The target is a CYIR protein from Plasmodium, and the sequence used here may cover only one of its domains.

Target sequence: MSLSSGSMDFSRLYLMSSKDLDSEKFYDALDSDFSNIHSYYPICNSELESKKKSDMIPICKKYLRFLDKSEFWGSTRNEYDVSLLLNYWLYDKLNDLFGAINTIEIEIGFGALQYIWAYNEKNQTHKPYYQKLKPNINIFKEPDWEKRKQLYEYYVDFDTLFKYAIIYDNYCEKYYKN

The starting binder is a 64-residue minibinder: MRRASSLSFDDFEDFFNYGSPKSEFDFFLEVLFNGDEDDLDLLEEFLEDLLDRKRREYRARRRA

The site is largely helical. The target's Leu84, Leu151, Tyr152, Tyr154, Tyr155, Phe158, Phe162 and Ile166 form an oily, aromatic surface, bordered by Lys147, Arg148, Asp169 and a loop running from Glu79 to Asp81. The binder covers it mainly with its second and third helices.

All structures and outcomes here come from prediction, and no affinity has been measured. Each round alters the best binder so far, called the reference, and is compared with it.

## Round 1: positions 48 and 58

Changing glutamate 48 to leucine and tyrosine 58 to leucine greatly reduces predicted binding. In the reference, these third-helix residues rest against the target's Phe10 and Ile166, respectively. The variant cannot be placed reliably on the target, so its contacts are unknown and neither substitution can be singled out.

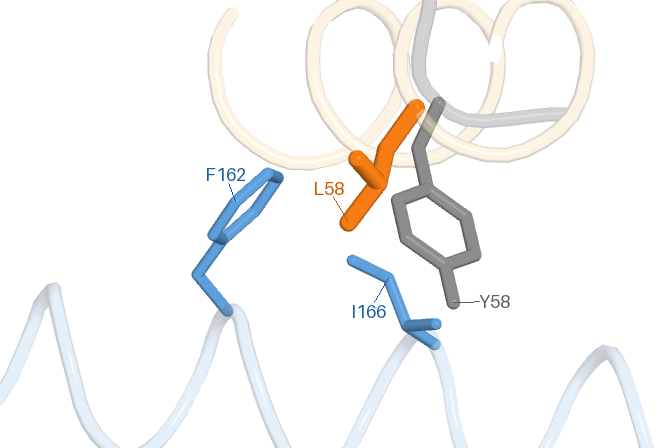
Tyrosine 58 to leucine near the target's Phe162 and Ile166, with the old side chain gray, the new one orange and target residues blue. These views use one predicted model apiece and draw its polar contacts as dashes; the text counts only contacts that most of the models share.

## Round 2: position 28

With phenylalanine 28 changed to glutamate, the modelled interaction gets much weaker. The original ring, on the second helix, lies against the target's Tyr152 and Tyr155. No dependable arrangement emerges for the variant, plausibly because a charged carboxylate is costly to bury and cannot replace the ring's nonpolar surface.

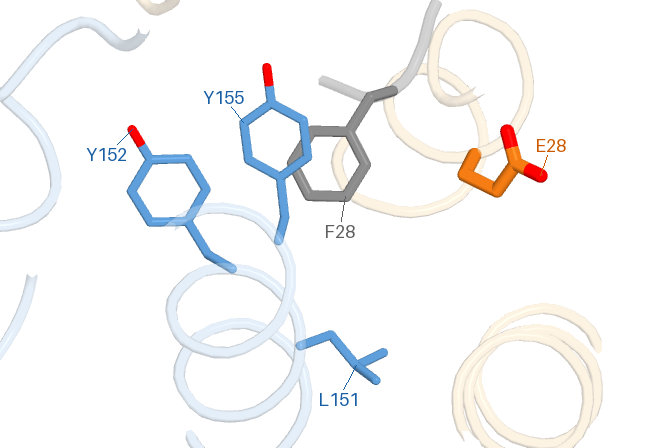
Phenylalanine 28 to glutamate beside the target's Leu151, Tyr152 and Tyr155.

## Round 3: positions 25 and 33

The pairing of phenylalanine 25 to leucine with phenylalanine 33 to glycine is predicted to be damaging. On the second helix, Phe25 reaches the target's Tyr80, Asp81, Tyr152 and Tyr155, whereas leucine keeps only Tyr80 and Tyr155. Gly33 gives up the target's Leu84 and just grazes Arg148.

The hydrogen bond from binder Glu24 to target Tyr155 also disappears. New contacts, including a backbone hydrogen bond from binder Gly35 to target Arg148, apparently do not make up for these losses.

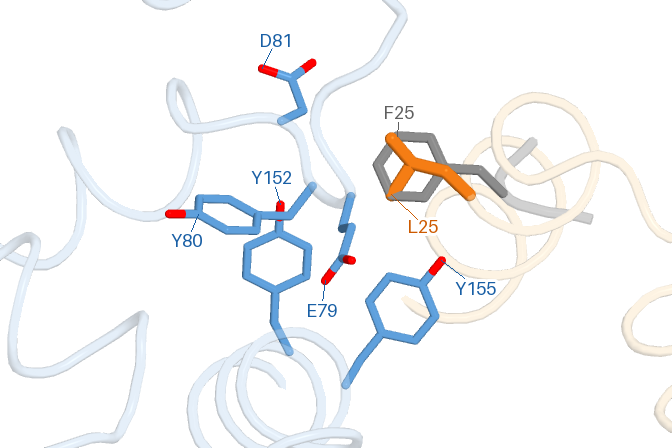
Phenylalanine 25 to leucine among the target's Tyr80, Asp81, Tyr152 and Tyr155.

## Round 4: positions 25 and 32

Predicted binding is weaker after phenylalanine 25 to isoleucine and leucine 32 to phenylalanine. Ile25 retains only the target's Tyr155. Phe32, further along the second helix, keeps the leucine's contacts with the target's Arg148, Leu151 and Tyr152 and adds Leu84.

Despite some gains elsewhere, binder Phe16 and Glu24 lose target Tyr155, and binder Phe28 loses Tyr152. The shorter reach at position 25 is a likely contributor, though the larger residue at 32 may also unsettle its neighbours.

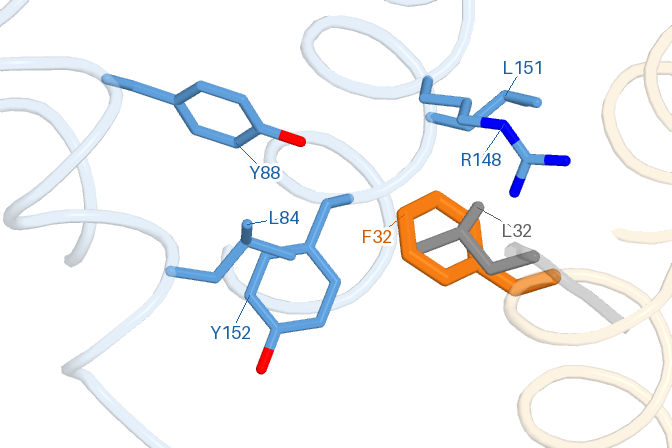
Leucine 32 to phenylalanine near the target's Leu84, Arg148, Leu151 and Tyr152.

## Round 5: position 24

Substituting glutamate 24 to tryptophan sharply reduces predicted binding. This second-helix glutamate hydrogen-bonds to the target's Tyr155, and the variant's position on the target is uncertain. A bulky indole cannot accept a hydrogen bond as a carboxylate does, which may account for the loss.

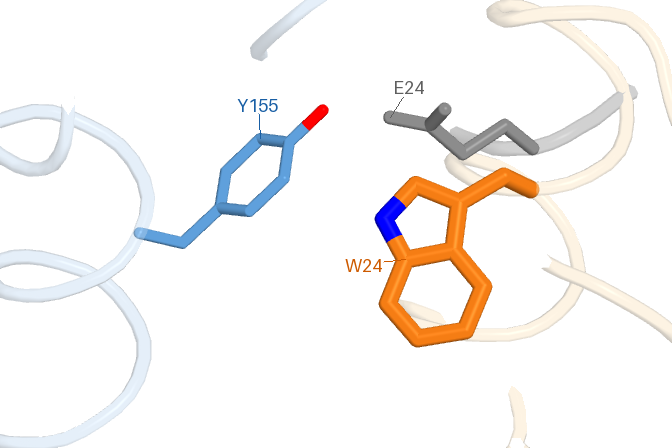
Glutamate 24 to tryptophan next to the target's Tyr155.

## Round 6: positions 33 and 50

Phenylalanine 33 to tyrosine and leucine 50 to lysine leave predicted binding essentially unchanged. Tyr33 still meets the target's Leu84. On the third helix, Lys50 still lies against the target's Phe158, presumably through the hydrocarbon part of its chain.

Binder Gly35 gains a backbone hydrogen bond to target Arg148, while binder Arg63 loses its salt bridge to target Glu173. The substitutions are not carried forward.

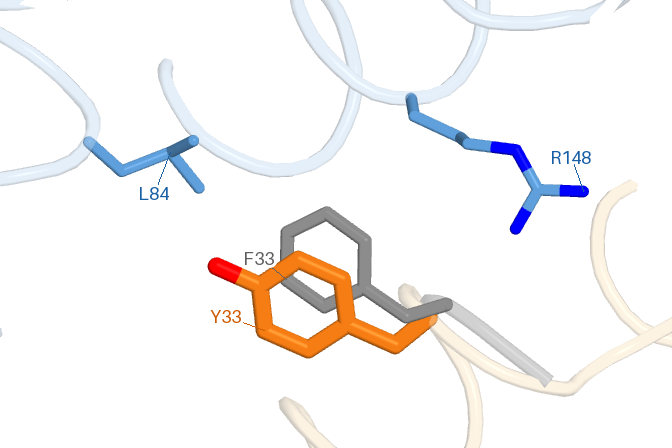
Phenylalanine 33 to tyrosine beside the target's Leu84 and Arg148.

## Round 7: positions 21, 28 and 41

Together, proline 21 to isoleucine, phenylalanine 28 to glycine and aspartate 41 to asparagine are predicted to be severely damaging. No trustworthy complex results. In the reference, Pro21 has no lasting target contact and Asp41 only brushes the target's Lys147.

Suspicion therefore falls on glycine, which removes the ring from the target's Tyr152 and Tyr155 and tends to destabilize helices. That agrees with round 2, although this variant does not isolate it.

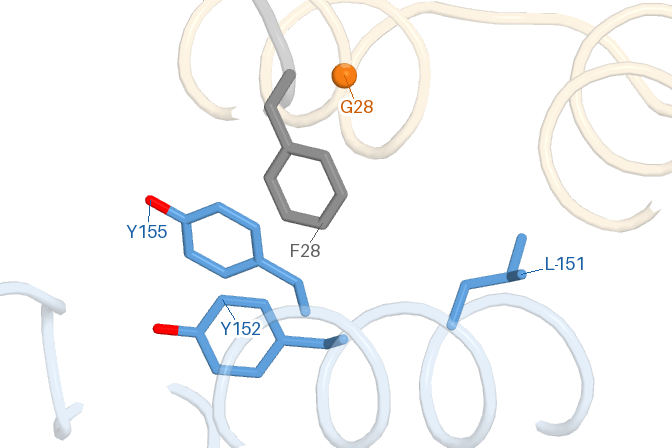
Phenylalanine 28 to glycine near the target's Leu151, Tyr152 and Tyr155.

## Round 8: position 24

When glutamate 24 changes to aspartate, predicted binding is far weaker. The variant has no reliable placement from which to read contacts. Aspartate keeps the charge but is one methylene shorter, so the hydrogen bond to the target's Tyr155 may depend on reach as well as chemistry. Aspartate's lower helix preference could also matter.

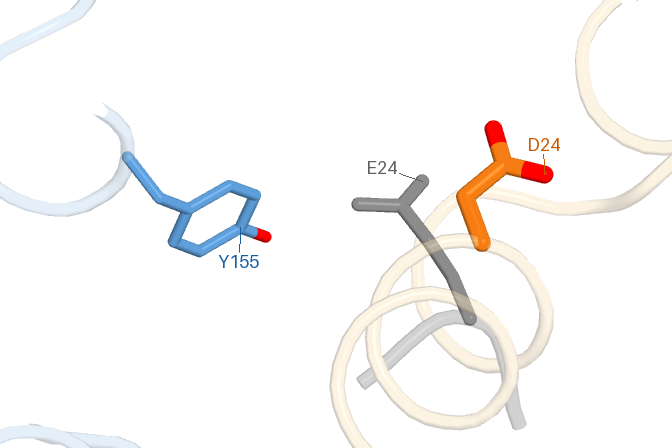
Glutamate 24 to aspartate next to the target's Tyr155.

## Round 9: positions 41, 55 and 63

Three third-helix substitutions, aspartate 41 to valine, arginine 55 to histidine and arginine 63 to glutamine, weaken the modelled interaction. Arg55 stretches across the target's Phe162, Ala165 and Ile166 and forms a salt bridge with Asp169. The shorter, mostly neutral histidine touches the target's Met8, Ala165 and Asp169 without that bridge.

Gln63 gives up the salt bridge to target Glu173, and Val41 loses a marginal contact with target Lys147. Since the Glu173 bridge also vanishes in round 6 at no net cost, position 55 is the likelier cause.

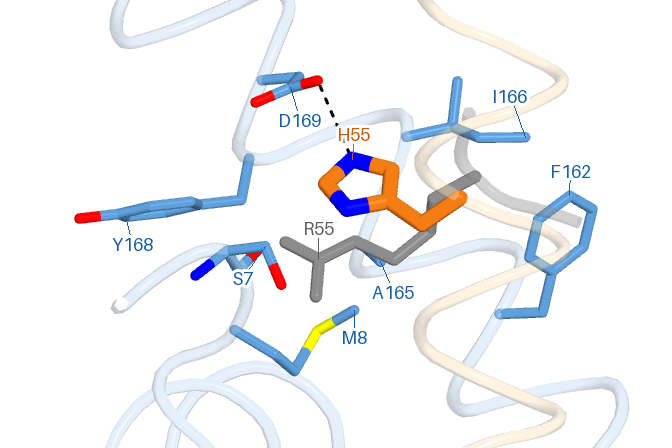
Arginine 55 to histidine among the target's Met8, Phe162, Ala165, Ile166 and Asp169.

## Round 10: positions 16, 32 and 47

Predicted binding is reduced by the combination of phenylalanine 16 to leucine, leucine 32 to tryptophan and leucine 47 to tryptophan. Leu16, on the first helix, no longer reaches the target's Tyr155. Trp32 trades the target's Leu151 for Leu84 and adds a hydrogen bond to the Arg148 backbone. Trp47, on the third helix, extends from the target's Tyr154 to Tyr155 and Phe158.

Meanwhile, binder Glu24 loses its hydrogen bond, and binder Phe25 shifts from the target's Tyr80 and Tyr152 toward Phe158. The added bulk may be displacing the second helix from a better fit.

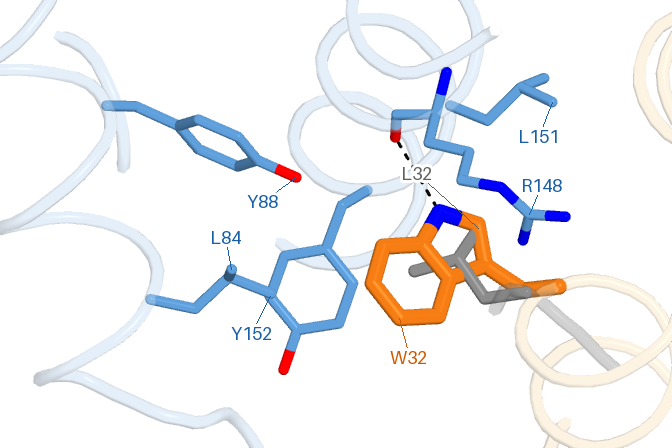
Leucine 32 to tryptophan near the target's Leu84, Arg148, Leu151 and Tyr152.

## Round 11: position 25

Changing phenylalanine 25 to tyrosine improves predicted binding. The ring stays against the target's Tyr80 and Tyr155 and now reaches Glu79. The tyrosine also forms hydrogen bonds to the target's Tyr152 and the backbone of Asp81, both of which phenylalanine only touched.

The added hydroxyl probably finds polar partners while the ring preserves the reach that leucine and isoleucine lack. This variant becomes the reference.

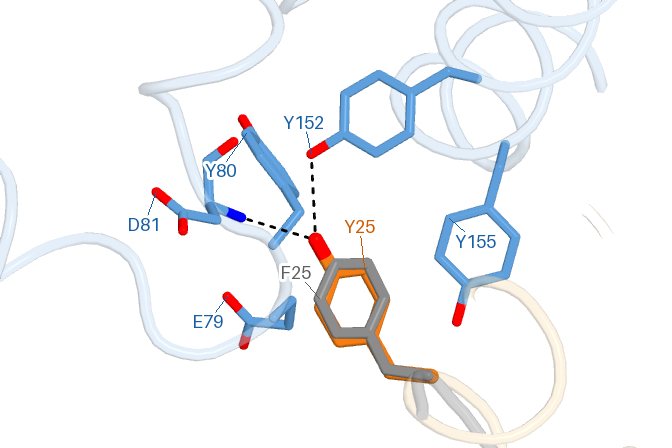
Phenylalanine 25 to tyrosine among the target's Glu79, Tyr80, Asp81, Tyr152 and Tyr155.

## Round 12: positions 33 and 50

With phenylalanine 33 to leucine and leucine 50 to tryptophan, the modelled interaction becomes far weaker. The original residues contact the target's Leu84 and Phe158, respectively, and the variant cannot be positioned with any certainty. Both replacements are hydrophobic, and the known contacts do not explain the drop.

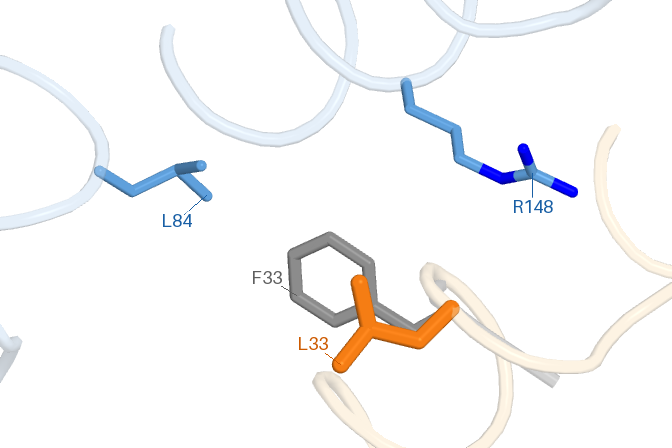
Phenylalanine 33 to leucine near the target's Leu84 and Arg148, with the variant overlaid on the earlier design's pose.

## Round 13: positions 33, 48 and 56

The set of phenylalanine 33 to leucine, glutamate 48 to lysine and arginine 56 to glutamate is predicted to be advantageous. Leu33 keeps the contact with the target's Leu84. Lys48 leaves the target's Phe10 and only skims Tyr154, while position 56 has no persistent target contact before or after.

Binder Glu37 also comes close to the like-charged target Asp144, which would ordinarily be unfavorable. The contacts offer no clear reason for the gain, and all three substitutions pass into the new reference.

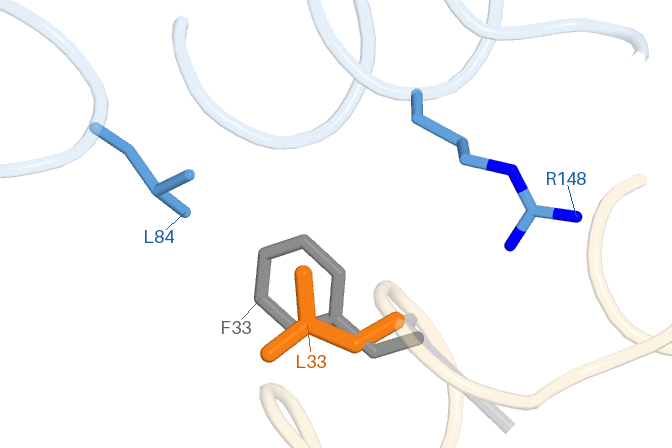
Phenylalanine 33 to leucine beside the target's Leu84 and Arg148.

## Round 14: position 58

Tyrosine 58 to glutamate is predicted to be tolerated, with no clear gain or loss. Glutamate maintains the contact with the target's Ile166, suggesting that a ring is not essential here. The reference keeps its tyrosine.

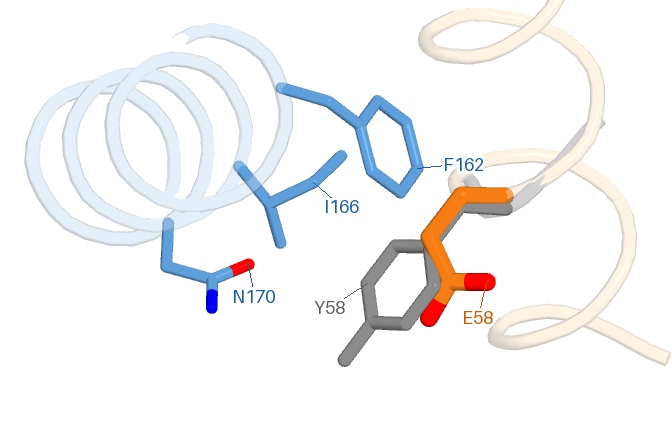
Tyrosine 58 to glutamate near the target's Phe162, Ile166 and Asn170.

## Round 15: positions 24 and 59

After glutamate 24 to arginine and arginine 59 to lysine, predicted binding is weaker. Arg24 loses the hydrogen bond to the target's Tyr155 and finds no stable partner. Lys59 rests against the target's Asp169 as the arginine does in the reference, while binder Leu43 loses target Leu151. Position 24 is the more probable cause, given rounds 5 and 8.

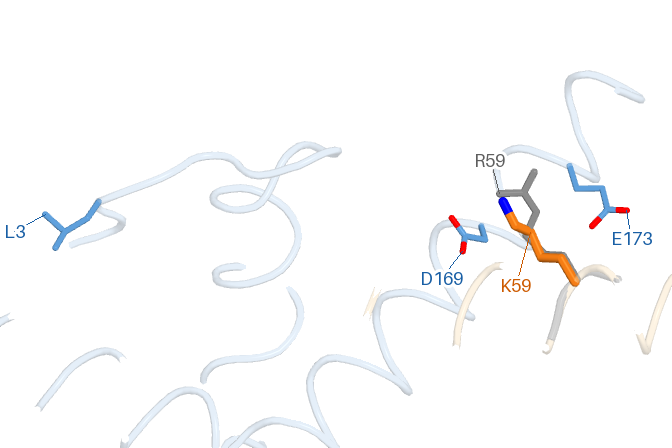
Arginine 59 to lysine near the target's Asp169 and Glu173.

## Round 16: positions 40 and 50

Leucine 40 to methionine and leucine 50 to tryptophan make the modelled interaction stronger. Both third-helix residues keep their target partners: Lys147, Arg148 and Leu151 for Met40, and Phe158 for Trp50. Binder Tyr58 gains target Phe162, while binder Leu32 loses target Leu151.

A flexible methionine and a broad indole may fit these surfaces more closely, but their contributions cannot be separated. Both are kept. This variant also contains the pair from round 12, so that pair's effect appears to depend on the surrounding sequence.

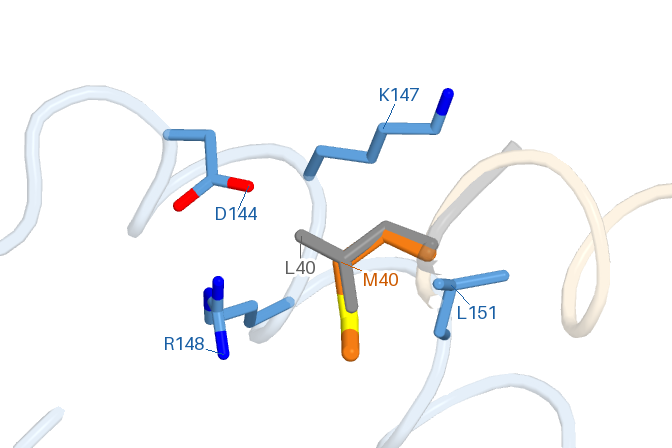
Leucine 40 to methionine beside the target's Asp144, Lys147, Arg148 and Leu151.

## The final design

The round 16 variant is the best overall: MRRASSLSFDDFEDFFNYGSPKSEYDFFLEVLLNGDEDDMDLLEEFLKDWLDRKREEYRARRRA

It carries Tyr25, Leu33, Met40, Lys48, Trp50 and Glu56. Its interface is modelled with confidence, and its predicted binding is much stronger than the starting binder's.

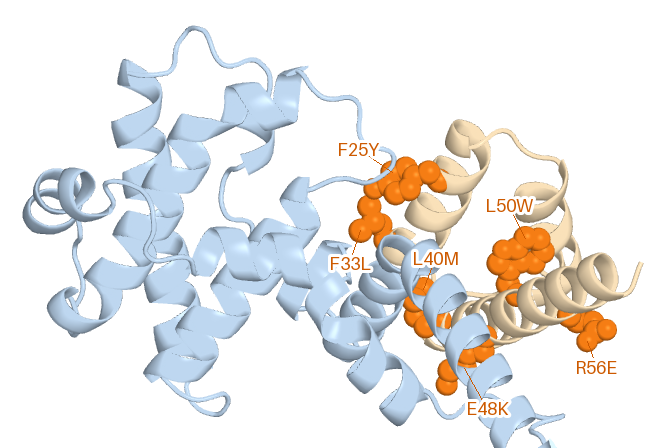
The whole final complex, with the target pale blue, the binder pale orange and side chains that differ from the start shown as orange spheres.

## What this target wants

The predictions favor a close fit around the target's Tyr152 and Tyr155. On the binder, that means glutamate at 24 to hydrogen-bond with Tyr155, tyrosine at 25 to add hydrogen bonds to Tyr152 and the Asp81 backbone, and phenylalanine at 28 against both rings. Binder Leu32 and Leu33 continue the surface toward target Arg148 and Leu84.

Along the third helix, the favored design places Met40 against target Leu151, and Leu47, Trp50 and Leu51 across target Tyr154, Phe158 and Phe162. Charges complete the edges, with binder Asp41 and Glu44 pairing with target Lys147, and binder Arg55 and Arg59 with target Asp169. Binder positions 33, 50 and 58 accept some variety, depending on context.

The predictions argue against replacing binder Glu24, even with aspartate, or removing the ring at 28. Aliphatic residues at 25, aromatics at 32 and histidine at 55 also look unpromising, though each appears only alongside other substitutions.